The site on CBG26759, a protein from Caenorhabditis briggsae, poses a mixed chemical problem. Its helices and loops place aromatic rings beside both positive and negative charges, so an antibody Fv must cover greasy surface without stranding polar groups.

Target: MRPWFLLLLFIVAFSIANAQNEEYRKMTMWIIERQLFWLKVAIKENNYPQIVRLFNFKGAENVTGVIEEYKNVEFHVKTLEFRSTIRKNLIEGYLNTVNLLTKERRQYAVFLQRSAKSTTDWQIWMRLMSGPLDRTTPSPKI

Starting binder: VH: EVQLVESGGGLVQPGGSLRLSCAASGFTIEKYAIHWVRQAPGKGLEWVAAIGNAFGSTYYADSVKGRFTISADTSKNTAYLQMNSLRAEDTAVYYCSREKPHGHFGVWGQGTLVTVSS VL: DIQMTQSPSSLSASVGDRVTITCRASQDIYKSLAWYQQKPGKAPKLLIYSASKLQSGVPSRFSGSRSGTDFTLTISSLQPEDFATYYCQQSSYYPPTFGQGTKVEIK

Nothing here is measured in a lab; every structure and outcome is computed. Binder residues are marked heavy or light and numbered sequentially along each chain, while unmarked residues are the target's. The starting binder is the first lead.

## Mutant 1

Problem: Heavy F55 rests on L36 and F75, heavy P101 meets R34, W38 and T119, and light D28 grazes R114. Would heavy F55L/P101V with light D28H strengthen binding?

Solution: No, it is predicted to weaken. The leucine keeps both partners and adds E33, but the valine retains only W38, and the histidine has no steady contact. Backbone hydrogen bonds from heavy P101 to R34 and heavy H102 to T119 vanish, which may contribute.

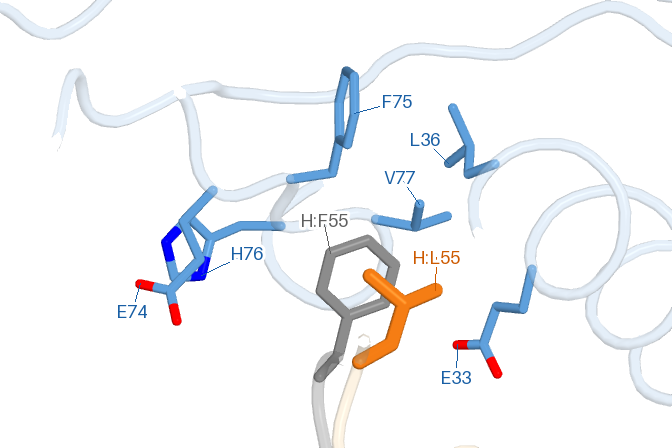
Heavy F55L near E33, L36 and F75, with the old side chain gray, the new one orange and target residues blue. In every panel, a dashed line is a polar contact in that particular model; the text follows the consensus of the predictions, so the two can differ.

## Mutant 2

Problem: Heavy G52 barely reaches F37, and light S92 brushes W30 and I31. How does heavy G52I with light S92G rate?

Solution: Most likely beneficial, by prediction, and this becomes the current lead. The isoleucine packs against F37, heavy F55 gains E33 and V77, and the new glycine stays marginal. Covering an aromatic ring plausibly helps, though the edits are not separated. The two backbone bonds lost in mutant 1 go here too, so neither seems essential.

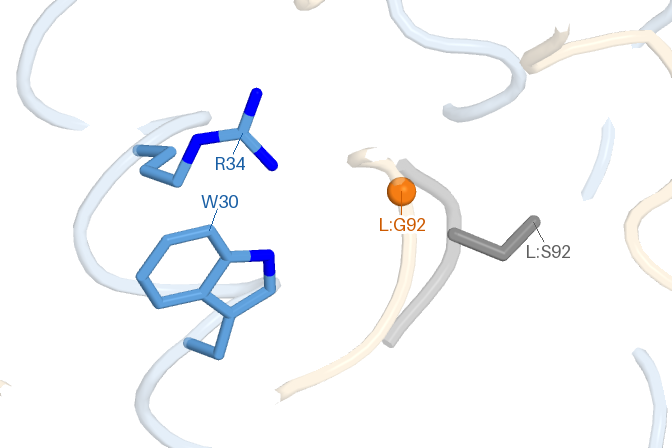
Light S92G near W30 and R34.

## Mutant 3

Problem: Heavy Y32 leans on W38. Would heavy Y32E make a better binder?

Solution: Probably not; predicted binding looks unchanged, so the lead stays. The glutamate only skims F37 and W38, suggesting that the tyrosine's packing adds little.

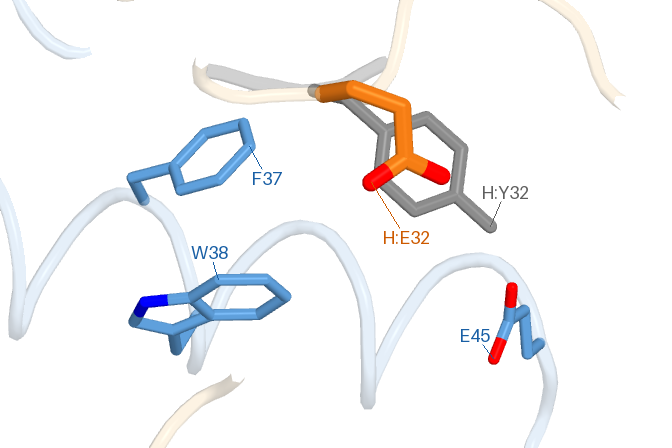
Heavy Y32E near F37, W38 and E45.

## Mutant 4

Problem: Heavy A50 touches W30. Heavy Y59 lies against K26 and W30 and hydrogen-bonds to E33, while heavy E99 salt-bridges R34 and contacts W38. How does heavy A50F/Y59V/E99W compare with the current lead?

Solution: It is predicted to fall far behind, with no reliable bound arrangement to inspect. Two larger rings may crowd the site while two polar partnerships disappear, but no single edit can be blamed.

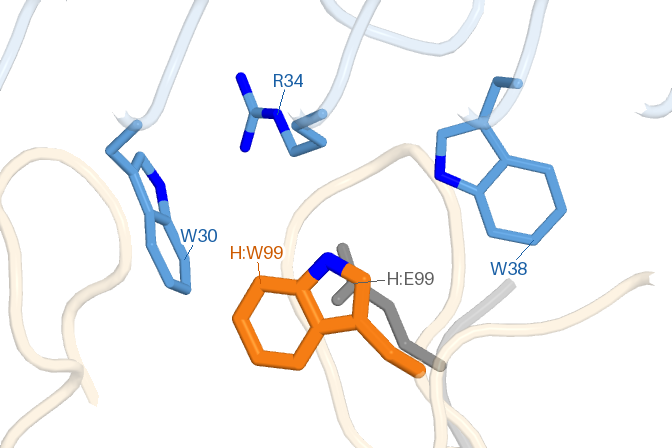
Heavy E99W near W30, R34 and W38.

## Mutant 5

Problem: Heavy P101 packs against W38, light D28 salt-bridges K88 and R114, and light S32 hydrogen-bonds to D121. Would heavy P101T with light D28E/S32P tighten binding?

Solution: No, computed binding stays about level, and the lead is retained. The threonine hardly touches W38, the glutamate loses both bridges, and the proline merely rests on D121. New links from heavy K31 to E45 and heavy H102 to R34 may compensate.

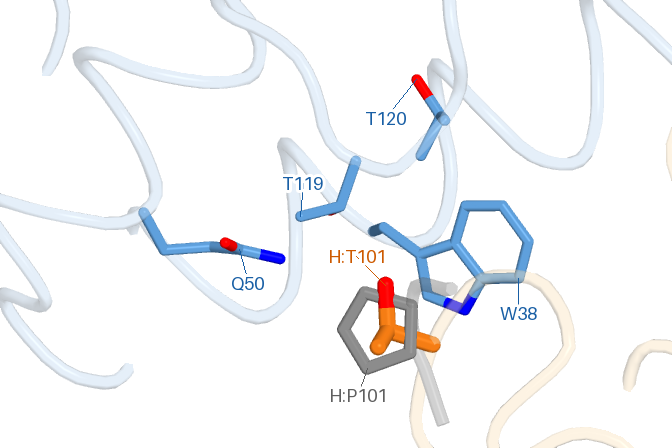
Heavy P101T near W38, Q50 and T120.

## Mutant 6

Problem: Light Y93 covers I31 and hydrogen-bonds to R114. How does light Y93K rate?

Solution: Most likely harmful to predicted binding. The lysine gives up both partners and settles against M27. Tyrosine probably suits this spot by offering a ring to the isoleucine and an uncharged hydroxyl to the arginine.

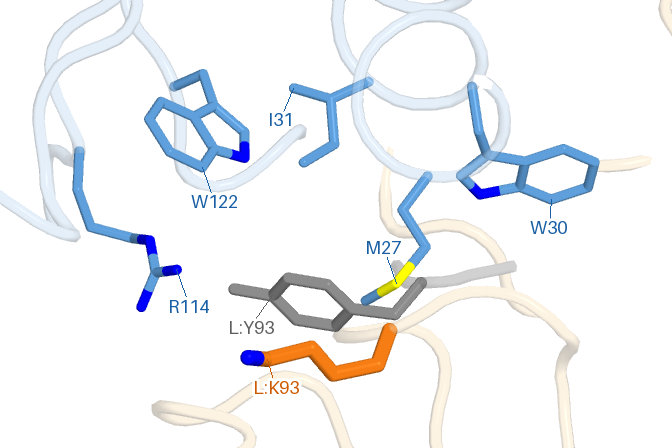
Light Y93K near M27, I31 and R114.

## Mutant 7

Problem: Heavy K31 sits at the fringe of F37, V41 and K44. Would heavy K31R improve the binder?

Solution: Probably not; the prediction is about the same, and the lead stands. The arginine packs against K44, but their like charges may cancel any gain.

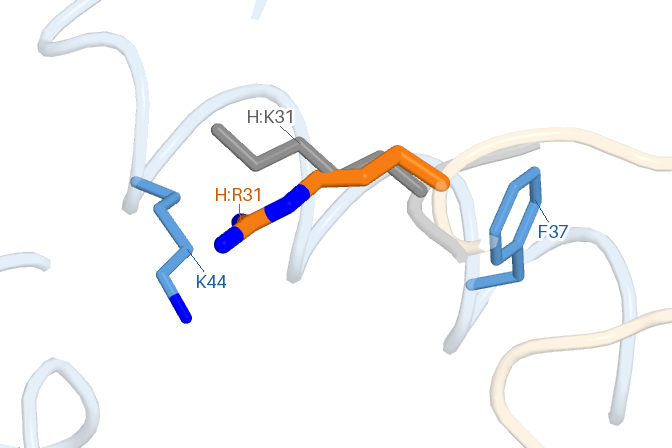
Heavy K31R near F37 and K44.

## Mutant 8

Problem: Heavy Y59 spans K26, W30 and E33, and heavy P101 touches W38. How does heavy Y59R/P101V measure against the current lead?

Solution: It is predicted to do far worse, and no dependable complex emerges. Mutant 1 still docks with heavy P101V, whereas both mutants lacking heavy Y59 lose their placement. Suspicion falls on replacing the tyrosine, although that is never tested alone.

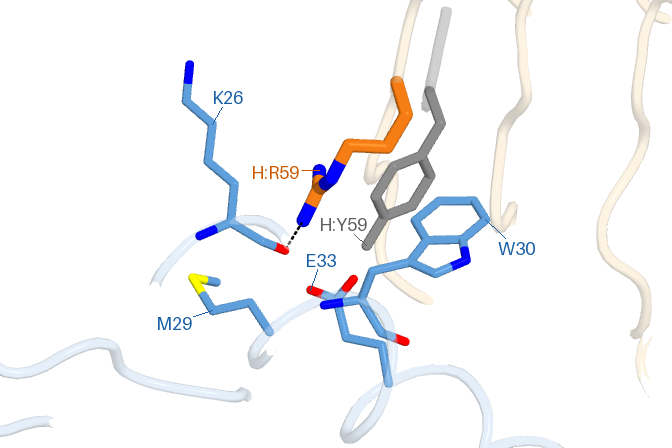
Heavy Y59R near K26, W30 and E33.

## Mutant 9

Problem: Heavy Y32 contacts W38, heavy H35 grazes W30, and light S50 grazes T119. Would heavy Y32F/H35K with light S50K bind more strongly?

Solution: No, modelled binding weakens. The phenylalanine keeps W38, and light K50 gains a salt bridge to D121 and backbone partners in A116 and S118. However, heavy K35 presses on W30, and light S91 loses its backbone bonds to W30 and R34. Burying that lysine's charge may outweigh the gains.

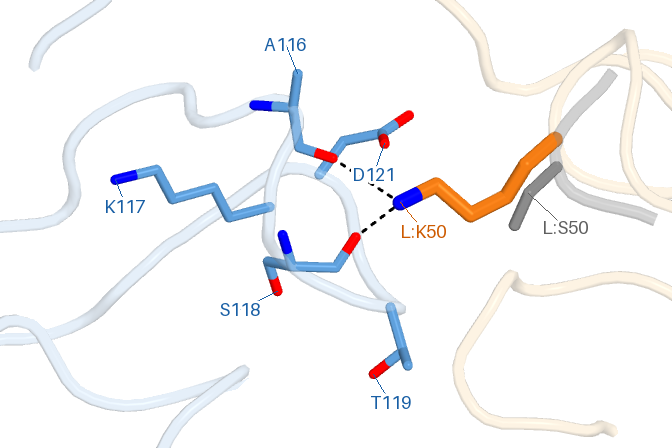
Light S50K near A116, S118 and D121.

## Mutant 10

Problem: Heavy G103 scarcely touches R34. How does heavy G103L rate?

Solution: The prediction is beneficial, making this the current lead. The leucine packs against T120, and heavy I52 now reaches R34. A nonpolar side chain apparently fills space that glycine leaves empty.

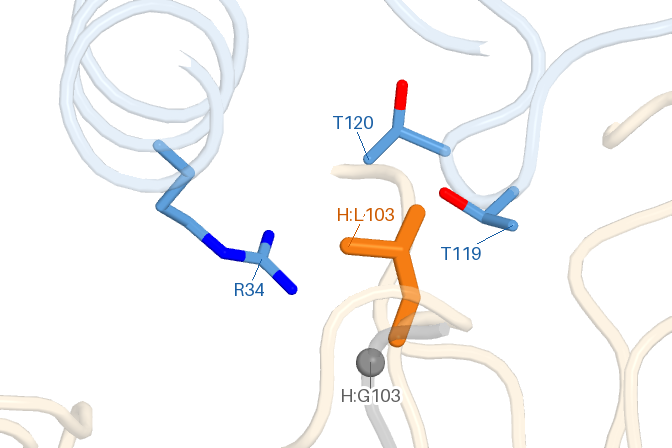
Heavy G103L near R34, T119 and T120.

## Mutant 11

Problem: In the current lead, heavy K31 salt-bridges E45, heavy K100 skims W38, and light S52 has no steady partner. Would heavy K31R/K100D with light S52T be better?

Solution: Probably yes, as computed, and all three edits carry forward. The arginine keeps E45 and adds K44, while the aspartate and threonine make no firm contact. Hydrogen bonds appear from heavy E99 to W38, and from the backbones of heavy P101 and heavy L103 to T119 and R34. The loop may be better seated, but credit is uncertain, especially as heavy K31R alone is neutral in mutant 7.

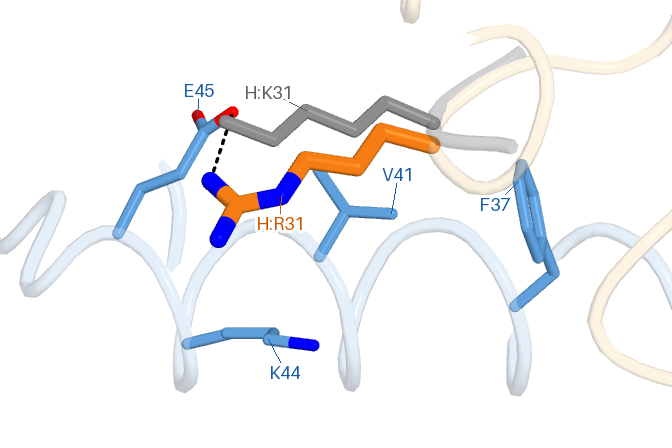
Heavy K31R near V41, K44 and E45.

## Mutant 12

Problem: Heavy G56 brushes K78, light S32 hydrogen-bonds to D121, and light S50 brushes T119. How does heavy G56Y with light S32K/S50H compare with the current lead?

Solution: It is predicted to underperform. The tyrosine stays peripheral, the lysine engages T119, T120 and D121, and the histidine meets T119. The serine's side-chain bond goes, and heavy I52 loses E33, but the contacts do not clearly explain the decline.

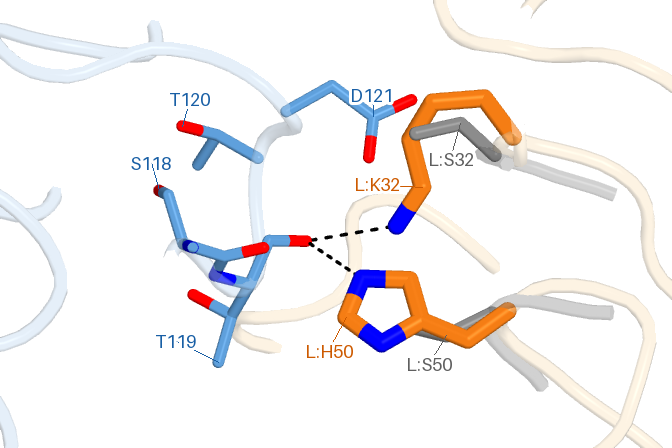
Light S32K/S50H near T119, T120 and D121.

## Mutant 13

Problem: Heavy I52 packs against E33 and F37. Would heavy I52T strengthen binding?

Solution: No, it is expected to weaken. The threonine holds neither partner, and heavy Y59 slips off K26. Threonine is branched like isoleucine but shorter and polar, so nonpolar reach seems to matter here.

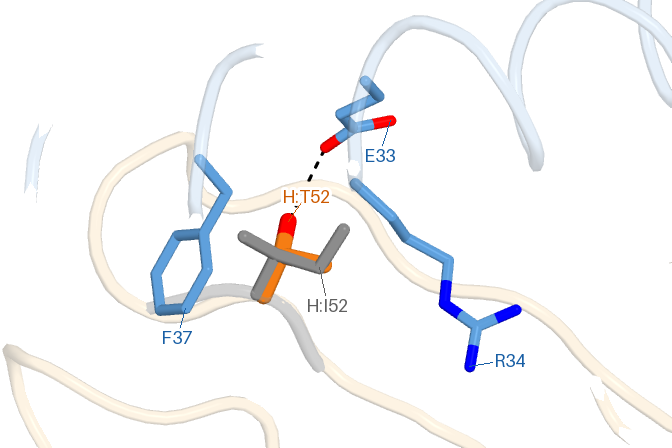
Heavy I52T near E33, R34 and F37.

## Mutant 14

Problem: Light D28 salt-bridges R114, and light S50 lies just within reach of T119. How does light D28Y/S50G rate?

Solution: Most likely neutral in the prediction, so the lead is unchanged. The tyrosine rests on K88 and the glycine makes no lasting contact. As in mutant 5, the bridge appears expendable.

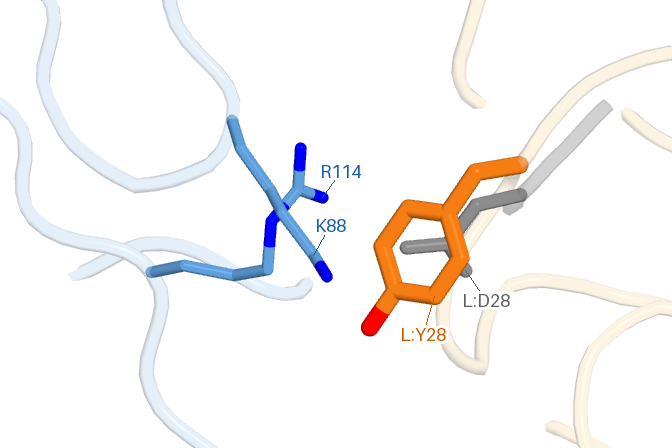
Light D28Y near K88 and R114.

## Mutant 15

Problem: Heavy E30 grazes F37, heavy R31 engages K44 and E45, and heavy L103 packs against R34 and T120. Would heavy E30R/R31K/L103G be an improvement?

Solution: Probably not; the prediction looks worse. The new arginine finds no partner, the lysine loses the E45 bridge, and the glycine keeps only a backbone bond to R34. Given mutant 10, removing the leucine probably contributes.

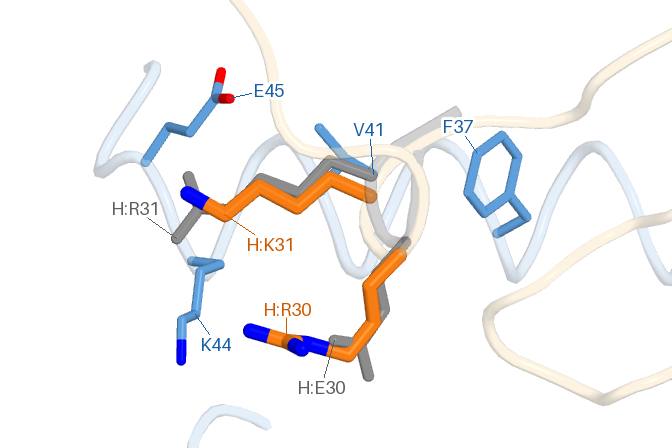
Heavy E30R/R31K near F37, K44 and E45.

## Mutant 16

Problem: Heavy L103 lies against R34 and T120, with a backbone bond to R34. How does heavy L103R compare with the current lead?

Solution: It is predicted to trail the lead. The arginine keeps those contacts and adds hydrogen bonds to Q35 and the I31 backbone, but places positive charge beside R34. Heavy P101 also loses its bond to T119. The position seems to favor bulk without that charge.

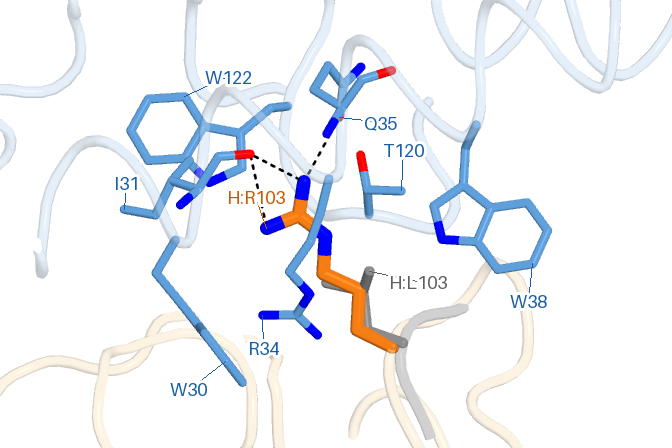
Heavy L103R near I31, R34, Q35 and T120.

## What the target favors

The best design is mutant 11, predicted to bind far better than the start. It carries heavy K31R/G52I/K100D/G103L and light S52T/S92G.

Final binder: VH: EVQLVESGGGLVQPGGSLRLSCAASGFTIERYAIHWVRQAPGKGLEWVAAIINAFGSTYYADSVKGRFTISADTSKNTAYLQMNSLRAEDTAVYYCSREDPHLHFGVWGQGTLVTVSS VL: DIQMTQSPSSLSASVGDRVTITCRASQDIYKSLAWYQQKPGKAPKLLIYSATKLQSGVPSRFSGSRSGTDFTLTISSLQPEDFATYYCQQSGYYPPTFGQGTKVEIK

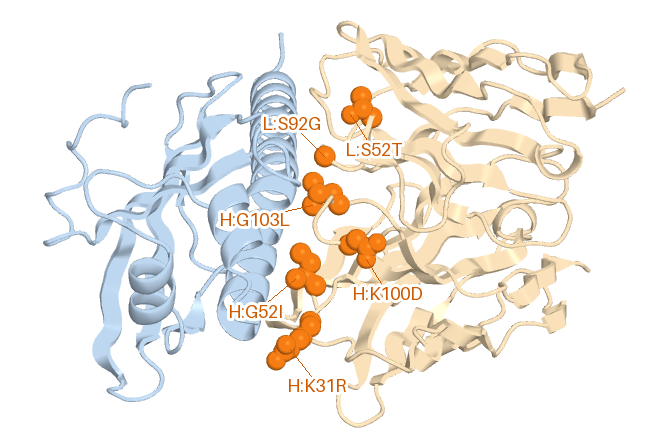
The final complex, with the target pale blue, the binder pale orange and side chains changed from the start as orange spheres.

The predictions favor nonpolar bulk at heavy 52, against F37, and at heavy 103, against R34 and T120. They favor tyrosine at light 93, between I31 and R114. With less certainty, since these change only in combinations, they favor keeping heavy Y59 across W30 and E33 and the acidic heavy E99 opposite R34. Heavy 32 and light 28 appear tolerant.

The changes to avoid are a short polar residue at heavy 52, positive charge at heavy 103 or light 93, and probably crowding or buried charge around W30. Extra hydrogen bonds alone do not ensure stronger predicted binding.